# Mutating a nanobody against quinol monooxygenase YgiN

The target is the bacterial quinol monooxygenase YgiN.

Target sequence: MVKFGLLVLLEAKPGKEAEAAAFLKSALPLVEAEPETTAWFGIQIGPSTFGIFDVFPDEAGRQAHLTGKVAAALMEKAADLFQGSPNIQQANVLASKLPK

Starting nanobody, numbered sequentially rather than by an antibody scheme: EVQLVESGGGLVQPGGSLRLSCAASGVTGDIKPMGWFRQAPGKGREFVATHLDPSDYHRTNYADSVKGRFTISRDNAGNSVYLQMNSLRAEDTAVYYCLFIIPGEYNPYRLLAYWGQGTQVTVSS

Backbone model:
Amino acid sequence: MVKFGLLVLLEAKPGKEAEAAAFLKSALPLVEAEPETTAWFGIQIGPSTFGIFDVFPDEAGRQAHLTGKVAAALMEKAADLFQGSPNIQQANVLASKLPK
Amino acid sequence: EVQLVESGGGLVQPGGSLRLSCAASGVTGDIKPMGWFRQAPGKGREFVATHLDPSDYHRTNYADSVKGRFTISRDNAGNSVYLQMNSLRAEDTAVYYCLFIIPGEYNPYRLLAYWGQGTQVTVSS
Repeated sequence: MVKFGLLVLLEAKPGKEAEAAAFLKSALPLVEAEPETTAWFGIQIGPSTFGIFDVFPDEAGRQAHLTGKVAAALMEKAADLFQGSPNIQQANVLASKLPK
Repeated sequence: EVQLVESGGGLVQPGGSLRLSCAASGVTGDIKPMGWFRQAPGKGREFVATHLDPSDYHRTNYADSVKGRFTISRDNAGNSVYLQMNSLRAEDTAVYYCLFIIPGEYNPYRLLAYWGQGTQVTVSS
């Protein structure tokens, strides 16, 4: 059961939109290696606006993700791909429906 | 206001050691991850190591290129992070940056990333 989330909003620099999309797709193998990350979504919500939404069963899982390889890869690429710092928002999961 | 100050960089021969320090001031909330990144000339910023908060020191991650040679640690009483770098190689030459992720004072749901200005490490054969 998931109770905690992170919502990350990312605005690609002009001309970096394709690279930003590719980066999010390339993160999937790293996420698959994180047992404490219950679900993870790389998303695009506009031509240059991207995001990550992920969920965890507890605060310890959320903190493990923040020190994990996906977060490290994002921070490596942030200056090259995105405007400003990543907009990282902690979330309480109020309701969820996940595949069995 | 949050400020990060790195120190401990310098010139060292291959096989040598350095210890980097990064201290945060002006912090008003719990620091989430702390970490080190580096940037070699002509390259992008590269992850080195990260550590969760002081009470959970078992949660560390290292880049494969530094595993077994570098050790990250945190000051349990303060807002400092350290990087012990042993067996240094020419390819470790870079500007090293610390990163702190801290909940915002006015909106603790928002996590803010703070970078230091960097400290130069030069490994010269």

All structures and binding effects described here are inferred by computation, not observed in experiments.

## T50H

The predicted affinity of the T50H mutant, set against the starting template, comes out behind. In CDR2, T50 rests on target T67. Histidine adds a hydrogen bond to that residue and reaches target A64, but the binder's framework residues F37 and F47 lose packing against the target helix carrying A72, M75 and E76. The bulkier ring may gain its local contacts by shifting the whole binder. T50 stays.

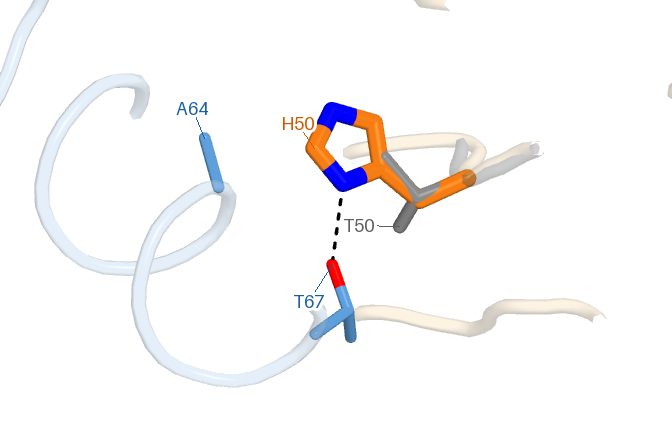
T50H beside target A64 and T67, with the old binder laid onto the new pose (old side chain gray, new orange, target residues blue). Here and below, any dashes link polar atoms that lie close in one sampled model; the text counts only contacts that most of the models share.

## L112V and A113I

The binder bearing L112V and A113I is predicted to stick to the target better than the template. Both positions lie in CDR3, where 112 makes no lasting contact as leucine or valine. A113 only grazes target M75 and S85, whereas isoleucine packs against target M75, P86 and I88. Covering this nonpolar patch is the likely benefit, although the pair does not separate the two mutations. Both enter the template.

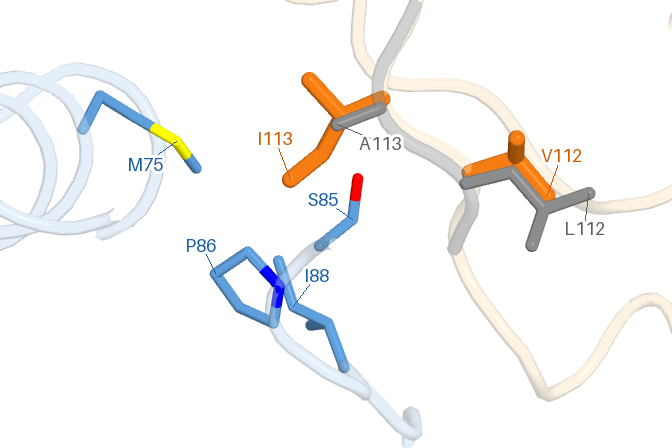
A113I and L112V with target M75, S85, P86 and I88.

## P33L

If P33L is introduced, binding is expected to improve. This CDR1 position lies against target L66 and T67 both before and after, while binder T50 loses its packing on T67. The contacts do not explain the gain, though replacing proline may let the loop backbone settle more comfortably. L33 is carried forward.

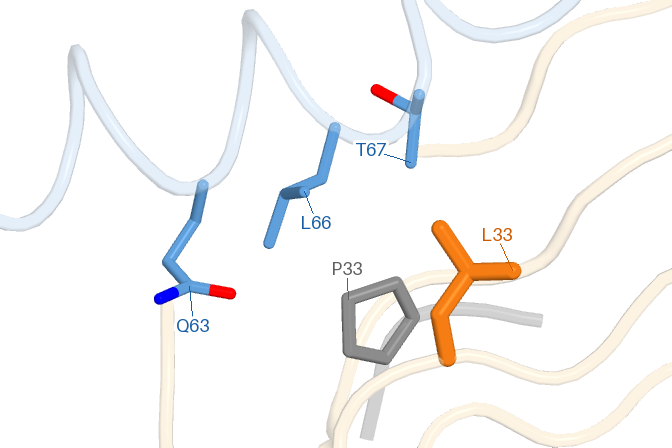
P33L near target Q63, L66 and T67.

## L52V and Y109I

In computed affinity, the mutant with L52V and Y109I comes out even with the template. The shorter V52 in CDR2 still meets target Q63 and T67. In CDR3, I109 keeps the backbone hydrogen bond with target Q90 and packs against it, but gives up tyrosine's hydrogen bond to target N92. Binder L111 also slips off target L66. Gains and losses may cancel, and neither mutation is kept.

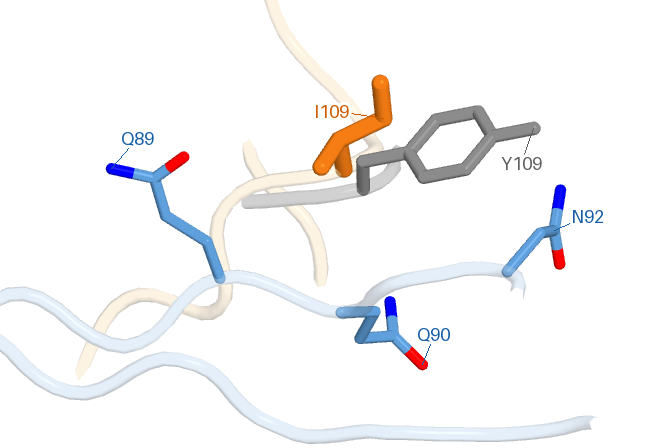
Y109I alongside target Q89, Q90 and N92.

## T50S and D56N

The binder bearing T50S and D56N is modelled to hold the target about as well as the template. In CDR2, serine at 50 only brushes target T67, as threonine now does, and position 56 has no stable partner in either form. Binder L33 loses contact with target L66 at no evident net cost. The template is unchanged.

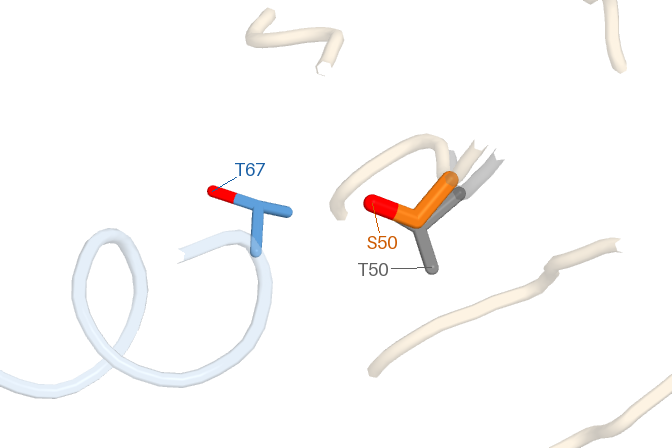
T50S next to target T67.

## T50Q, L111N and I113K

If T50Q, L111N and I113K are introduced together, predicted binding weakens sharply. No reliable pose emerges, so the new contacts are unknown. In the template, T50 hardly meets the target, but CDR3 residue L111 lies against target L66, I88 and Q90, and I113 covers the neighbouring nonpolar patch. Burying an amide and a charge there would plausibly be costly, though no single mutation can be blamed. All three are discarded.

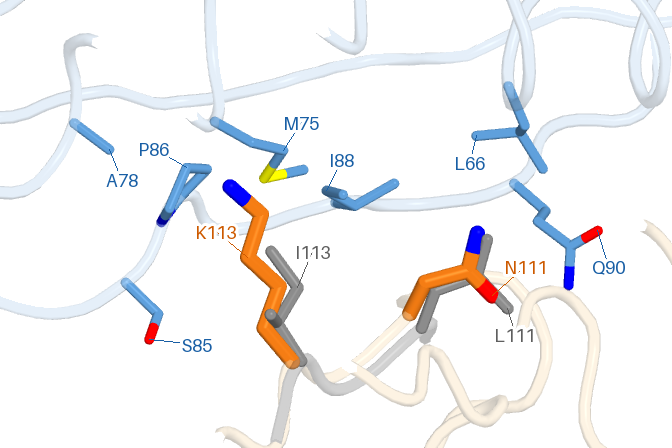
I113K and L111N, with the mutant laid onto the earlier design's pose, among target L66, M75, A78, S85, P86, I88 and Q90.

## L52M

Set against the template, the L52M mutant comes out ahead in predicted affinity. Methionine preserves leucine's contacts with target Q63 and T67 and also reaches L66. Its longer, unbranched side chain probably follows the surface of this helix more closely. M52 joins the template.

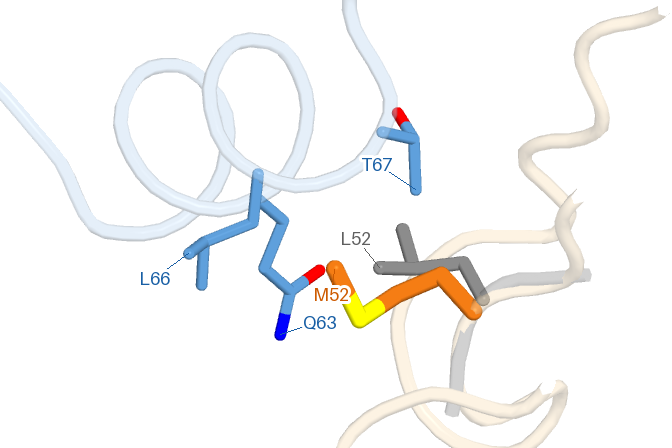
L52M with target Q63, L66 and T67.

## I101L and L111S

The binder bearing I101L and L111S is predicted to stick far worse than the template. In CDR3, position 101 goes from skimming target M75 to packing against target I88. S111 retains the backbone hydrogen bond with I88 but loses leucine's packing on target I88 and Q90. Binder P108 also loses its hydrogen bond to Q90, and binder L33 leaves target T67. Removing the closely fitting leucine is the likelier cause. Neither mutation is kept.

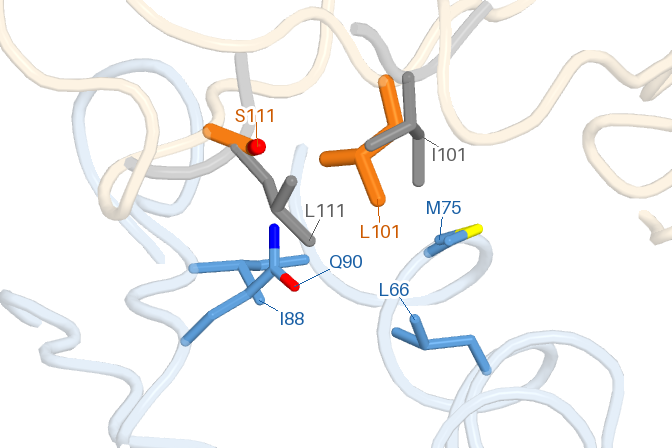
L111S and I101L amid target L66, M75, I88 and Q90.

## R59S, I101L and R110L

If R59S, I101L and R110L are introduced, binding is expected to stay about the same. In CDR2, R59 forms a salt bridge with target E36 and contacts target A60, Q63 and A64; serine exchanges all this for a hydrogen bond to target T67. In CDR3, L110 loses arginine's hydrogen bond to target N87, and L101 makes only glancing contacts. The tolerance of I101L here points to L111S as the cause of the previous drop. The template stands.

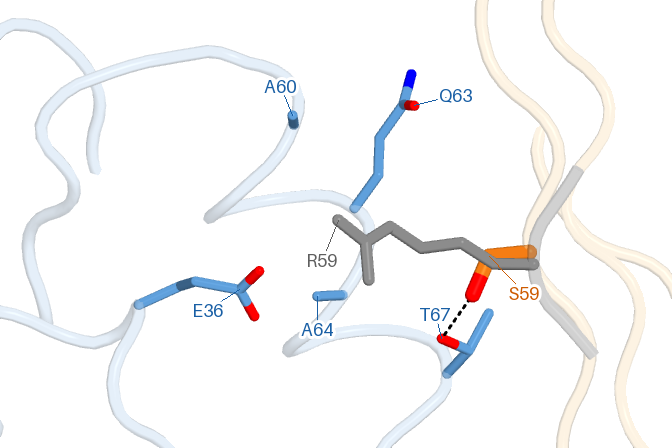
R59S with target E36, A60, Q63, A64 and T67.

## L111I

The modelled affinity of the L111I mutant falls far behind the template's. Isoleucine keeps the backbone hydrogen bond with target I88, still packs against I88 and Q90, and even adds target L66, so the contacts do not account for the loss. Branching next to the backbone may fit poorly here; hydrophobicity alone appears insufficient. L111 stays.

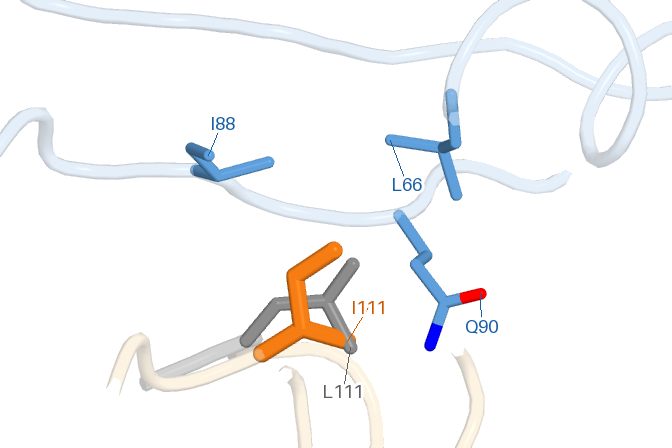
L111I beside target L66, I88 and Q90.

## M34V, P54T and D56Y

The binder bearing M34V, P54T and D56Y is computed to grip the target better than the template. None of the old residues makes a lasting contact, nor does V34 in CDR1. In CDR2, however, T54 hydrogen-bonds to target Q63, and Y56 lies against target E59, where an aspartate could be repelled. Binder Y57 shifts from target A60 to A64 and T67, while binder R59 loses its salt bridge. Broader coverage of the helix may explain the gain, which belongs to the set as a whole. All three enter the template.

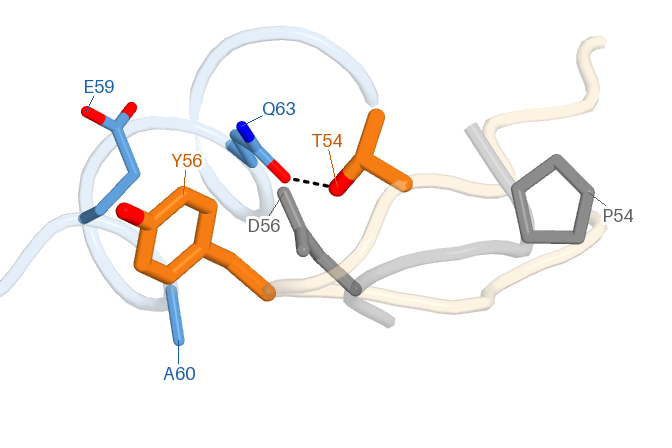
D56Y and P54T near target E59, A60 and Q63.

## I113A

If I113A is introduced, binding is predicted to weaken. Alanine gives up the packing on target M75, P86 and I88 and merely grazes S85, while binder L99 also loses M75. Because V112 remains, this reversion isolates position 113 and supports the idea that the patch needs a substantial nonpolar side chain. I113 is retained.

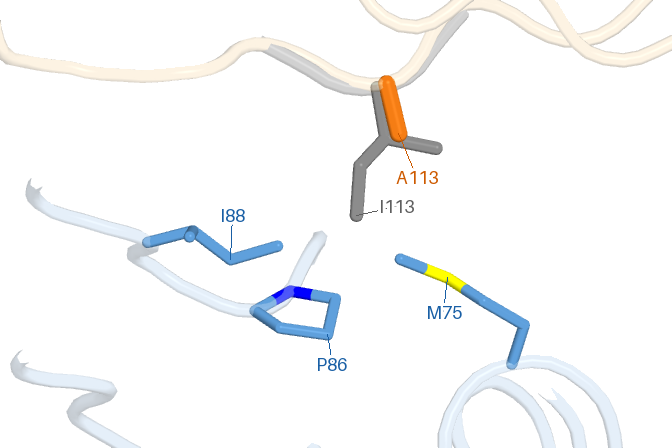
I113A facing target M75, P86 and I88.

## L33H and I113M

The mutant with L33H and I113M trails the template in computed affinity. H33 still meets target T67, and M113 covers the same target residues as isoleucine, although binder T54 loses its packing on target Q63. Histidine's polarity or methionine's flexibility could be responsible, but the contacts cannot decide between them. Both mutations are dropped.

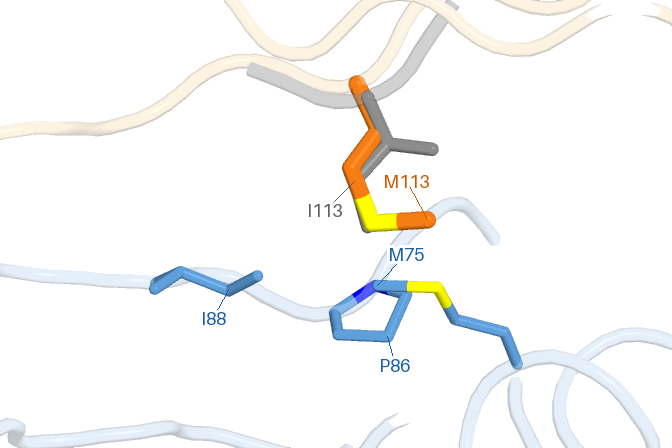
I113M with target M75, P86 and I88.

## R110L

The binder bearing R110L alone is expected to stick about as well as the template. The hydrogen bond to target N87 disappears, leucine only skims the target strand from N87 to Q89, and binder L33 regains target L66. Unlike its neighbour at 111, this side chain seems to contribute little. The template keeps R110.

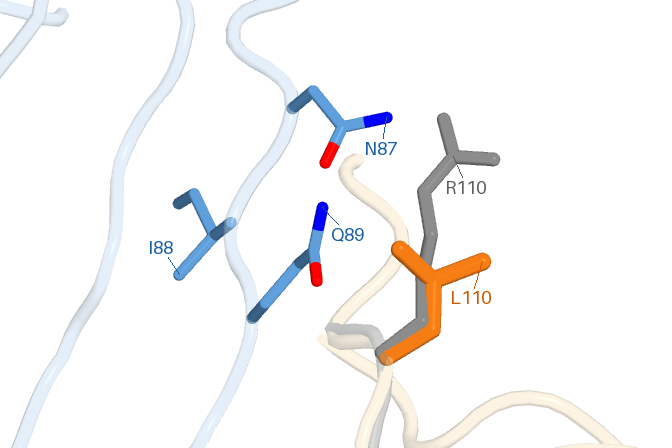
R110L alongside target N87, I88 and Q89.

## D30E

If D30E is introduced, modelled binding stays about the same. The mutation lengthens a CDR1 side chain while preserving its charge, and neither form steadily engages the target, which probably explains the indifference. D30 remains.

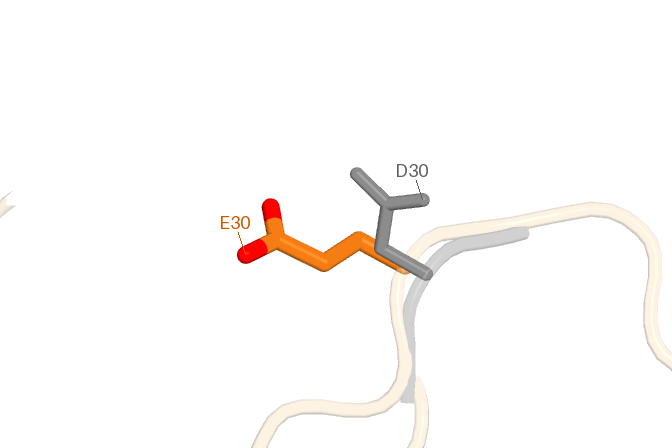
D30E, with no target residue close enough to be drawn.

## R110N and L111I

The predicted affinity of the mutant with R110N and L111I comes out far behind the template's. N110 trades the hydrogen bond to target N87 for a hydrogen bond and packing with target Q89, while I111 keeps all of leucine's partners. Again the contacts offer no explanation, but L111I alone produces a large drop and is the probable cause. Neither mutation is kept.

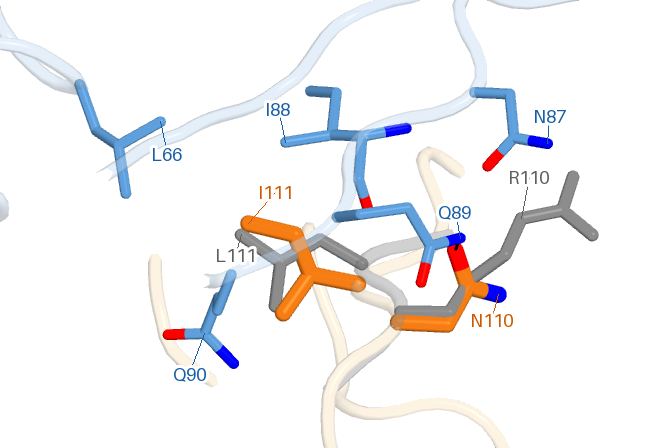
L111I and R110N among target L66, N87, I88, Q89 and Q90.

## K32L and H58R

The binder bearing K32L and H58R is predicted to hold the target better than the template. In CDR1, K32 lightly touches target E59, Q63 and Q90, and leucine just as lightly touches target Q63 and L66. Position 58 in CDR2 has no stable contact either way. Binder Y57 regains target A60 but loses its hydrogen bond to T67, and binder M52 leaves target L66. These mixed changes do not explain the improvement or assign it to either mutation. Both are carried forward.

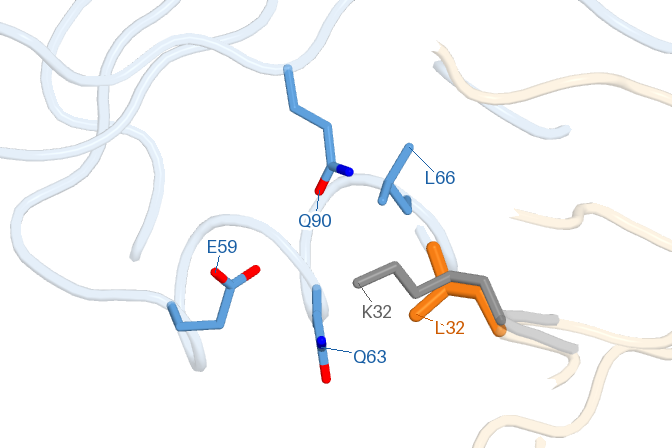
K32L near target E59, Q63, L66 and Q90.

## K32L, P33L, M34V, L52M, P54T, D56Y, H58R, L112V and A113I combined

This last template is the best design overall. It is predicted to bind far better than the starting nanobody, and its interface is modelled with confidence.

Final sequence: EVQLVESGGGLVQPGGSLRLSCAASGVTGDILLVGWFRQAPGKGREFVATHMDTSYYRRTNYADSVKGRFTISRDNAGNSVYLQMNSLRAEDTAVYYCLFIIPGEYNPYRLVIYWGQGTQVTVSS

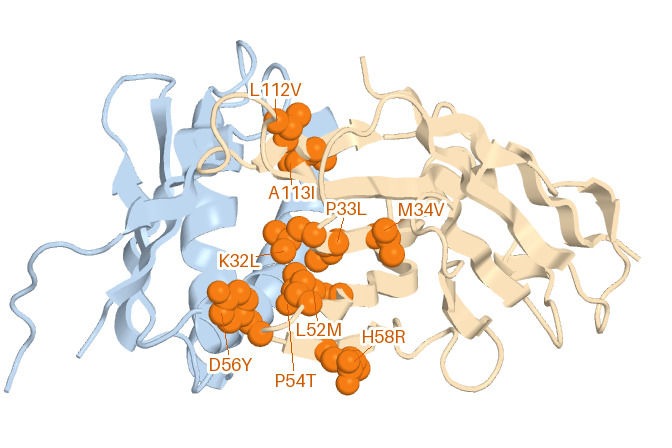
The whole final complex, with the target pale blue, the binder pale orange and side chains that differ from the start as orange spheres.

The predictions favor a CDR3 that pairs its backbone with target I88 and Q90, through binder positions 108, 109 and 111, and supplies nonpolar side chains of the proper shape: leucine at 111, and isoleucine at 113 over target M75, P86 and I88. Along the target helix from E59 to T67, they favor binder L33 and M52, with a hydrogen-bonding T54 and an aromatic Y56 supported only as part of a group. Binder Y57 also covers this helix, and the framework aromatics F37, F47 and W115 cover the helix carrying target M75 and E76, but these four are never varied.

Binder positions 30, 59 and 110 appear tolerant of the substitutions tried. The predictions disfavor histidine at 50, alanine at 113 and, above all, isoleucine at 111. Combined mutants also argue against polar residues at 111 and a charge at 113.